# Nanobody recognition of an ATP-binding protein from Sporichthya

The target is an ATP-binding protein from Sporichthya, possibly a single domain of it: MKPRRPAAPRSFVSPFDRPPEVAAEPEVYELGDRVSHDSYGIGTVYALENGAAVTVDFSSGDKRRFTLPCAKLCRL

The starting binder is a nanobody, numbered sequentially along its chain: EVQLVESGGGVVQPGGSLRLSCAASGSTSGIKLMAWYRQAPGKQRELVALITNDGTTRSADSVKGRFTISRVNAKDTVYLQMNSLRPEDTALYYCYMLQLRGGKWKDYWGQGTLVTVSS

Folding the sequences together gives this model.
Amino acid sequence: MKPRRPAAPRSFVSPFDRPPEVAAEPEVYELGDRVSHDSYGIGTVYALENGAAVTVDFSSGDKRRFTLPCAKLCRL
Amino acid sequence: EVQLVESGGGVVQPGGSLRLSCAASGSTSGIKLMAWYRQAPGKQRELVALITNDGTTRSADSVKGRFTISRVNAKDTVYLQMNSLRPEDTALYYCYMLQLRGGKWKDYWGQGTLVTVSS
Repeated sequence: MKPRRPAAPRSFVSPFDRPPEVAAEPEVYELGDRVSHDSYGIGTVYALENGAAVTVDFSSGDKRRFTLPCAKLCRL
Repeated sequence: EVQLVESGGGVVQPGGSLRLSCAASGSTSGIKLMAWYRQAPGKQRELVALITNDGTTRSADSVKGRFTISRVNAKDTVYLQMNSLRPEDTALYYCYMLQLRGGKWKDYWGQGTLVTVSS
């Protein structure tokens, strides 16, 4: 279960059915979200292109752009 | 305010095994996950495996079936068991911890432990 964002109150997404993870939840990204990529690891959403792409600033040191949908990327 | 110290790296022949350890010390509340990354010369640092605070694990496709991440729940220590090692596994291996504390995300990195797979 994810903590709630203070600026945008949201209801619970789902109780336990979460981590078949890339398949079970729609991926709606917001700036500043923490995300996980299967190869590049943990990052932060740096830029959005209106549902068409997301740019992630990875803690490993690189920024990378992904066209959406991206099965290897998910929100934390 | 958290320090991560890796150990267990070394030189090993192809097909061999190593176990890496990473000990976290300091203000370790709020750990969301711990992970191992690696960086080979001339390549970007890549995720190898992660383990979340609830014990869920993920591994890179290139290491699935060969590497296993685990954690001792009563200790801030994570392990990477590396079996069937190949020359392409040669890299500097880094421990990583993601912490959410006081509403802020924090990333912590170890200094790395070198693994060399060579005849």

All structures and binding effects described here are predictions, not measurements.

Candidate 1. Thr57Ile with Leu98Asp, compared with the starting binder, is predicted to enhance affinity greatly. In CDR3, Leu98 only grazes the target's Arg34, Ile42 and Leu76, whereas Asp98 forms a salt bridge with Arg34. Position 57, in CDR2, makes no lasting contact before or after. The binder also gains packing from Tyr37 and Leu50 against the target's Ile42, and from Arg58 against its Cys74. Pairing a carboxylate with the arginine is the likeliest benefit, though neither change is tested alone. Both are carried forward into the running best.

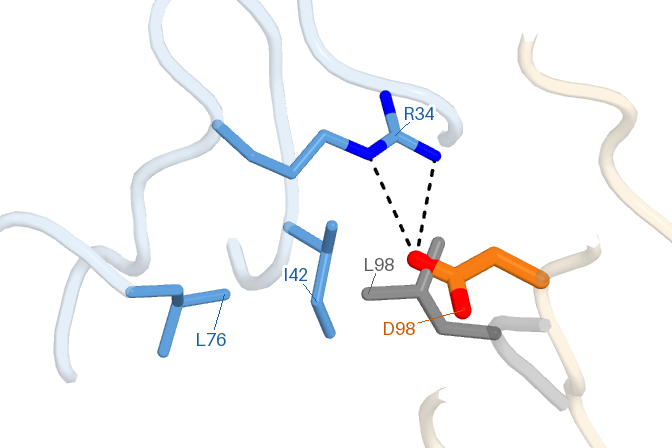
Leu98Asp beside the target's Arg34, Ile42 and Leu76, with the old side chain gray, the new one orange and target residues blue. Here and below, any dashes link polar atoms that lie close in one sampled model; the description keeps to bonds found in a majority of the models.

Candidate 2. The Thr52Asn variant is predicted to engage the target less strongly than the running best does. Thr52, in CDR2, has no stable contact, and Asn52 merely brushes the target's Leu76. So small a difference does not explain the loss, and threonine stays.

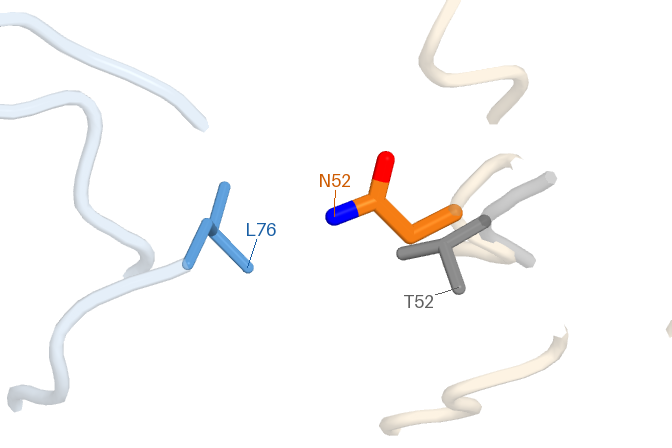
Thr52Asn near the target's Leu76.

Candidate 3. With Leu33Phe and Asp98Glu introduced, predicted affinity falls sharply. Phe33, in CDR1, keeps leucine's packing on the target's Ile42 and adds Leu76, and Glu98 still pairs with its Arg34. The binder shifts, however, and despite new contacts elsewhere, its framework Tyr37 loses a hydrogen bond to the backbone of the target's Ile42 and its packing on Gly41 and Ile42. The bulkier pair may fit only by displacing the binder. Neither change is kept.

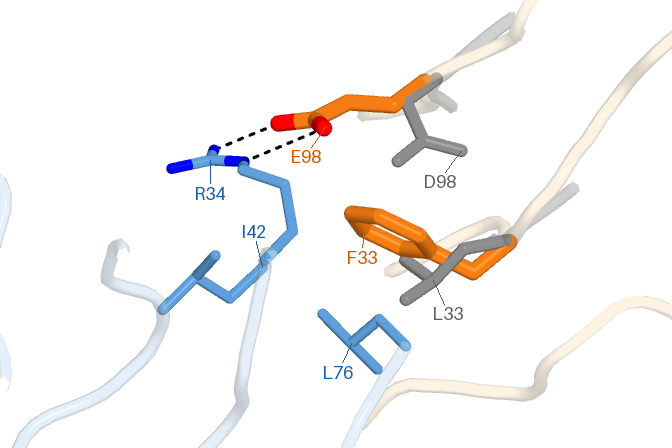
Leu33Phe and Asp98Glu with the target's Arg34, Ile42 and Leu76, the old binder overlaid on the new pose.

Candidate 4. Leu50Asn with Asp98Met, compared with the running best, is predicted to reduce affinity greatly. The variant cannot be placed reliably on the target, so its contacts are unknown. It gives up both the hydrophobic CDR2 side chain that rests on the target's Ile42 and a charge that pairs with its Arg34. Either loss could be responsible, and both changes are dropped.

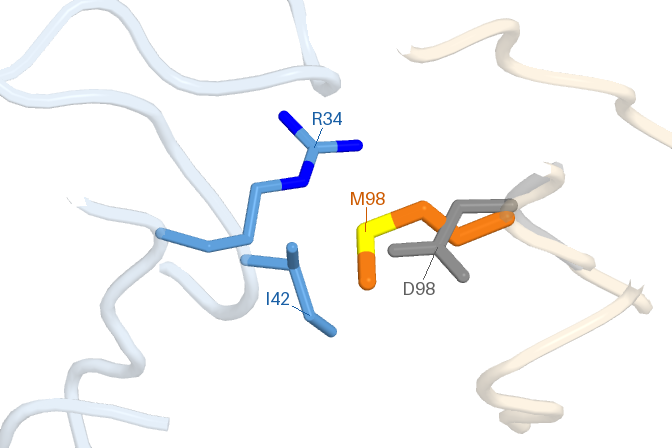
Asp98Met with the target's Arg34 and Ile42, the variant overlaid on the earlier pose.

Candidate 5. The Asp98Gln and Asp107Trp variant is expected to engage the target far less strongly than the running best does. No dependable binding arrangement emerges. Both original CDR3 aspartates form salt bridges with the target's Arg34, and Asp107 also hydrogen-bonds to and packs against its Ser59. Neutral replacements probably leave the arginine without a countercharge. The aspartates stay.

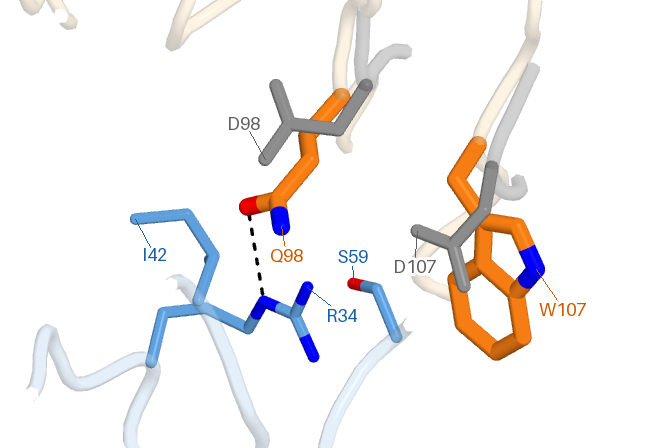
Asp107Trp and Asp98Gln with the target's Arg34, Ile42 and Ser59.

Candidate 6. With Leu50Arg and Asp98Ser introduced, modelled affinity falls. Position 50 trades packing on the target's Ile42 for Leu76, and Ser98 offers Arg34 a hydrogen bond in place of a salt bridge. The binder moves, and its Arg58 gains a salt bridge with the target's Glu27, but Leu33 leaves the target's Ile42 and Tyr37 loses its hold on Gly41 and the Ile42 backbone. The new contacts apparently fail to repay the old, and the pair is discarded.

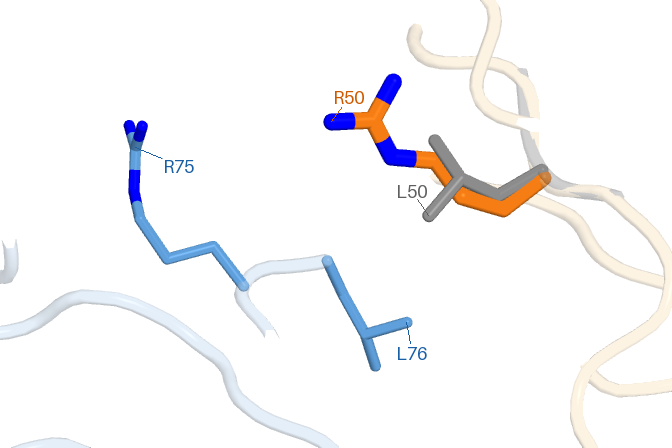
Leu50Arg with the target's Arg75 and Leu76, the old binder overlaid on the new pose.

Candidate 7. Asp54Arg, compared with the running best, is predicted to reduce affinity. This CDR2 position has no persistent contact with either side chain. Reversing the charge might alter the loop or longer-range electrostatics, but the contacts give no explanation. Aspartate is retained.

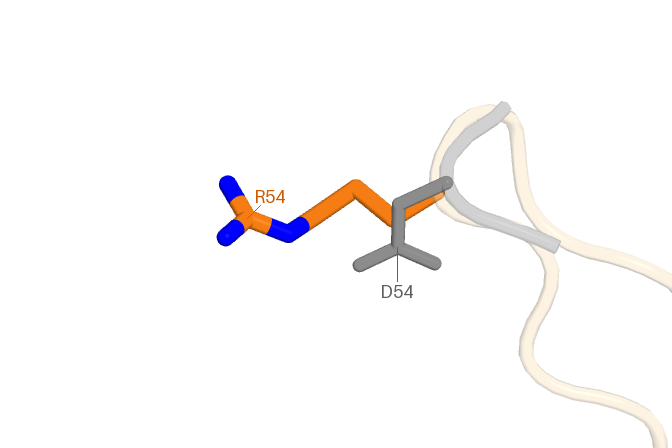
Asp54Arg, with no target residue close enough to be drawn.

Candidate 8. The Leu33Ser and Tyr96Pro variant is predicted to engage the target much less strongly than the running best does. Its position on the target is uncertain. Before the changes, both residues pack on the target's Ile42, and Tyr96, in CDR3, also lies against Ser59 and hydrogen-bonds to it and to Arg34. Proline removes the aromatic ring and may distort the backbone, although its effect cannot be separated from the serine's. Neither is adopted.

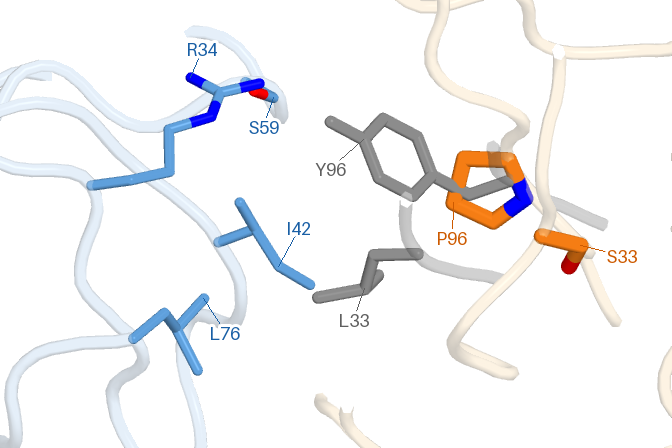
Tyr96Pro and Leu33Ser with the target's Arg34, Ile42, Ser59 and Leu76, the variant overlaid on the earlier pose.

Candidate 9. With Leu50Glu and Trp105Asp introduced, computed affinity falls steeply. No credible complex results. Glutamate puts a charge where leucine covers the target's hydrophobic Ile42, and aspartate removes the CDR3 ring that lies against its Arg34. Extra negative charge seems a poor substitute for these packing surfaces, and both changes are set aside.

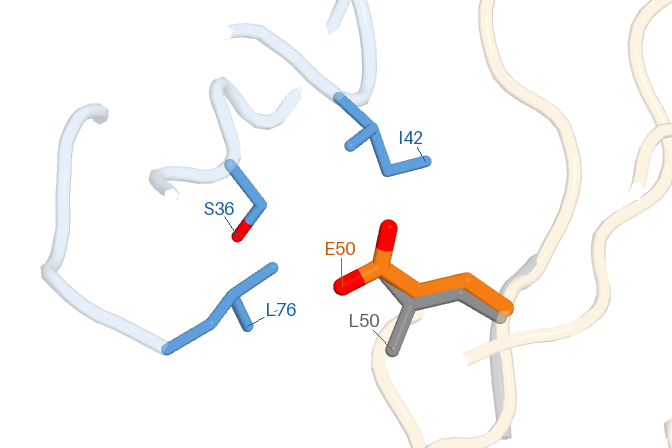
Leu50Glu with the target's Ser36, Ile42 and Leu76, the variant overlaid on the earlier pose.

Candidate 10. Arg58Asn with Trp105Phe, compared with the running best, is predicted to reduce affinity markedly. The variant has no well-defined placement. Arg58, in CDR2, forms a salt bridge with the target's Asp38, hydrogen-bonds to Ser36 and packs on Cys74. Asparagine lacks its charge and reach, while phenylalanine offers the target's Arg34 a smaller face than tryptophan does. Both may contribute, and neither is kept.

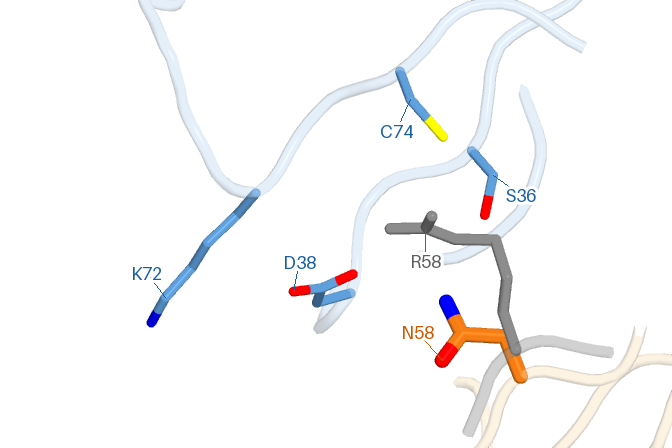
Arg58Asn with the target's Ser36, Asp38, Lys72 and Cys74.

Candidate 11. The Arg58Asn and Asp98Leu variant is expected to engage the target far less strongly than the running best does. Asn58 scarcely reaches the target's Asp38, and Leu98 packs on its Ile42 instead of pairing with Arg34. The binder shifts, gaining packing on the target's Ser60, while Tyr37 and Leu50 stop packing on Ile42 and Tyr96 loses its hydrogen bond to Arg34. Removing two salt bridges plausibly unsettles the interface. The running best stands.

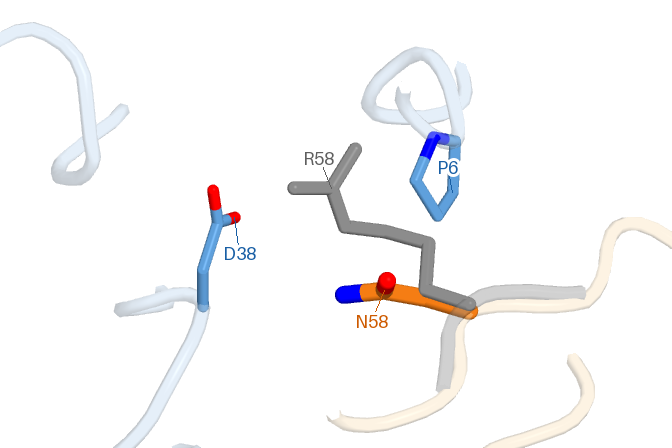
Arg58Asn with the target's Pro6 and Asp38, the old binder overlaid on the new pose.

Candidate 12. With Trp105Leu introduced, predicted affinity falls sharply. Leucine still packs against the target's Arg34, so the mere presence of a contact does not account for the result. Tryptophan's broad aromatic face can stack on a guanidinium group and attract its charge, which an aliphatic side chain cannot match. That is the probable difference, and tryptophan stays.

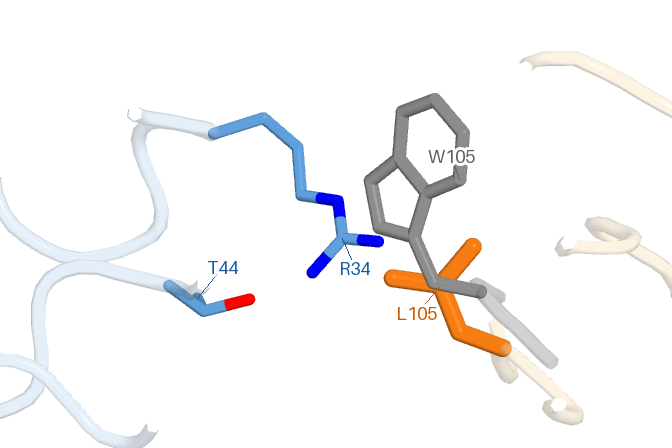
Trp105Leu with the target's Arg34 and Thr44.

Candidate 13. Tyr96Phe with Lys106Ser, compared with the running best, is predicted to enhance affinity. Phe96 keeps the packing on the target's Ile42 and Ser59 but gives up the hydrogen bonds to Arg34 and Ser59, which thus appear dispensable. Position 106, in CDR3, has no regular contact in either form, and the binder's Gln44 gains a hydrogen bond to the target's Asp62. A less polar ring may suit Ile42, or losing lysine may ease the approach to Arg34, but the effects are not separated. Both changes enter the running best.

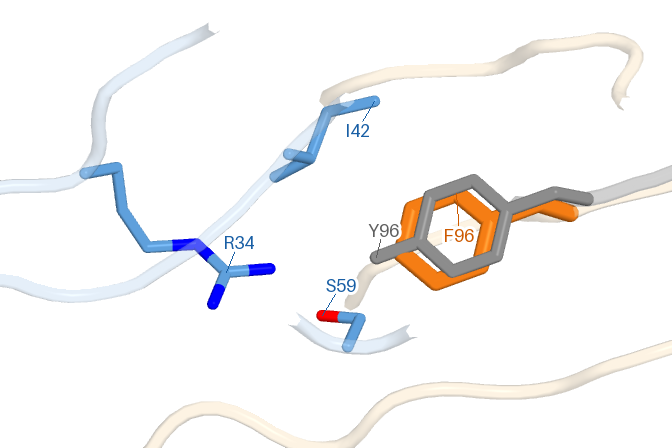
Tyr96Phe with the target's Arg34, Ile42 and Ser59.

Candidate 14. The Phe96Val and Asp98Tyr variant is predicted to engage the target much less strongly than the running best does. How it would sit on the target is unresolved. Valine may be too short to span the target's Ile42 and Ser59 as the ring does, and tyrosine cannot reproduce the salt bridge with its Arg34. The pair is dropped.

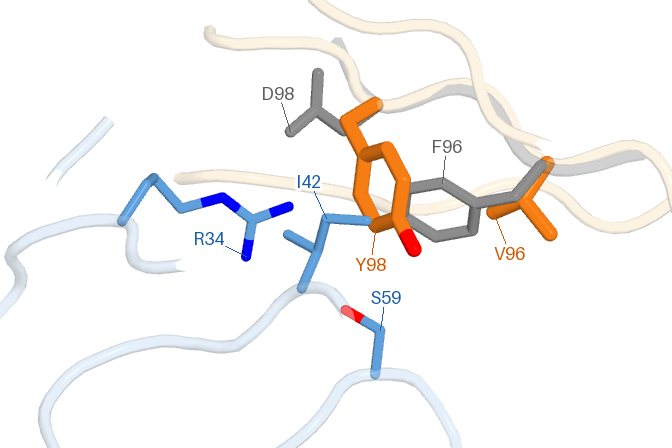
Asp98Tyr and Phe96Val with the target's Arg34, Ile42 and Ser59, the variant overlaid on the earlier pose.

Candidate 15. With Thr52Asn and Asp54Arg introduced, modelled affinity falls a long way. Neither original residue holds a contact, nor does Asn52, and Arg54 only skims the target's Leu76. The result agrees with the earlier loss from each change alone, but the contacts again offer no reason. Neither is carried forward.

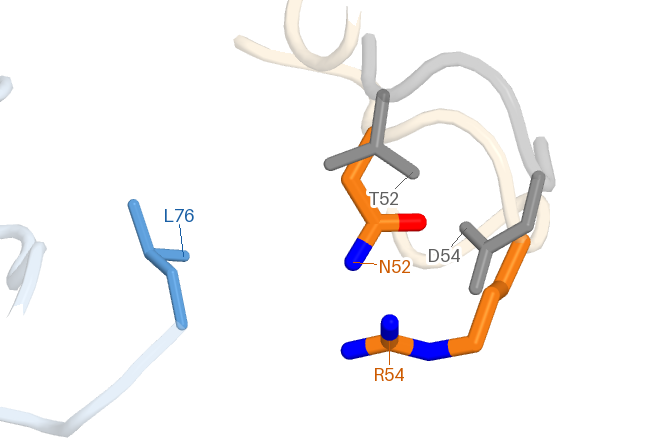
Asp54Arg and Thr52Asn near the target's Leu76.

Candidate 16. Asp54Arg alone, compared with the running best that now carries Phe96 and Ser106, is predicted to reduce affinity. Neither side chain makes a sustained contact. The penalty recurs in this background, still unexplained, and aspartate remains.

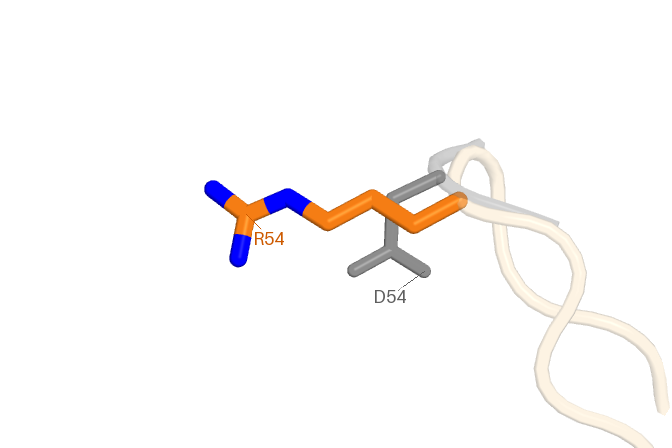
Asp54Arg, with no target residue within drawing distance.

Candidate 17. The Leu33Phe variant is expected to engage the target about as strongly as the running best does. Leu33 now packs on the target's Ile42 and Leu76, and phenylalanine adds Arg34, while the binder's Tyr37 loses its packing on Ile42. Extra bulk brings no net benefit, and leucine is kept. This tolerance points toward Asp98Glu, or the combination, as the difficulty in candidate 3, although the background differs.

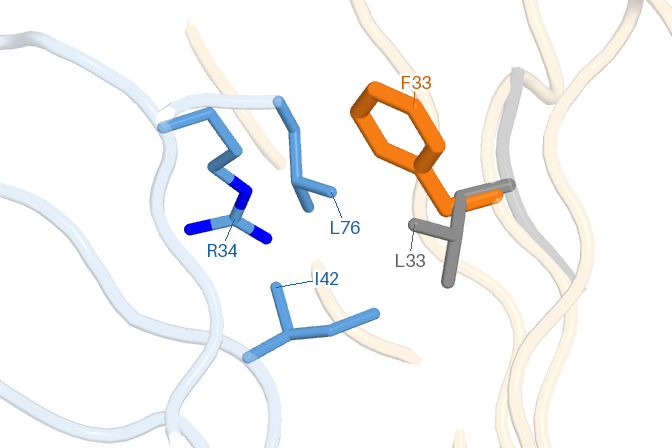
Leu33Phe with the target's Arg34, Ile42 and Leu76.

Candidate 18. With Leu33Ala introduced, predicted affinity rises. Alanine gives up leucine's packing on the target's Ile42 and Leu76, keeping only a glancing touch on Ile42. The binder's Tyr37 also stops packing on Ile42, and its Asp61 comes near the like-charged Asp38 of the target. These contacts do not explain the gain, but they suggest that packing from position 33 is unnecessary. The change is kept.

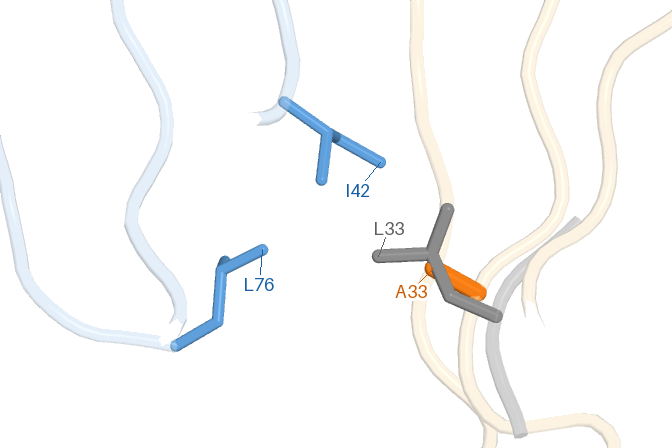
Leu33Ala with the target's Ile42 and Leu76.

The best design overall is candidate 18, which carries Leu33Ala, Thr57Ile, Tyr96Phe, Leu98Asp and Lys106Ser. Its interface is confidently modelled, and it is predicted to bind far more strongly than the starting nanobody.

Its sequence is: EVQLVESGGGVVQPGGSLRLSCAASGSTSGIKAMAWYRQAPGKQRELVALITNDGTIRSADSVKGRFTISRVNAKDTVYLQMNSLRPEDTALYYCFMDQLRGGKWSDYWGQGTLVTVSS

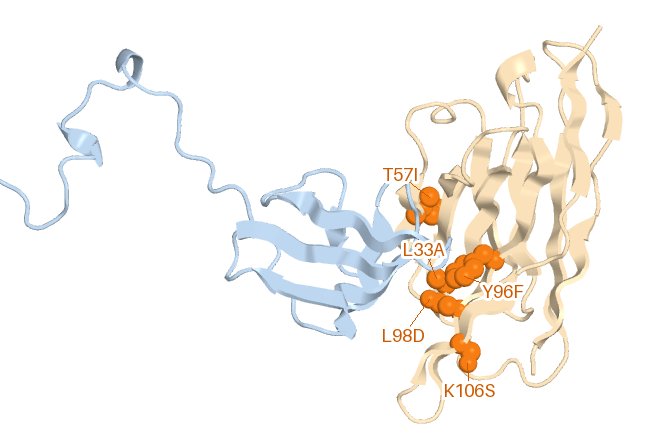
The whole final complex, with the target pale blue, the binder pale orange and the side chains that differ from the start as orange spheres.

The predictions favor a binder that surrounds the target's Arg34 with short acidic side chains, Asp98 and Asp107, and the large aromatic face of Trp105. They favor hydrophobic cover for the target's Ile42 from Leu50 and Phe96, and a long cationic side chain, Arg58, to reach its Asp38 and Cys74. Of these preferences, only that for tryptophan rests on a single change; the others are inferred from paired changes and contacts.

The framework completes the modelled interface through residues that are never varied. Tyr37 packs on the target's Gly41 and hydrogen-bonds to the Ile42 backbone, Leu47 pairs backbone to backbone with its Ser39, Gln44 hydrogen-bonds to its Arg64, and Trp109 rests on its Ser59 and Ser60.

At binder position 33, the predictions prefer a small alanine to leucine or phenylalanine. They weigh against replacing the aspartates that face Arg34, shrinking Trp105 or Arg58, placing polar or charged groups at position 50, and removing the ring at 96. They also disfavor asparagine at 52 and arginine at 54, even though those positions hardly meet the target.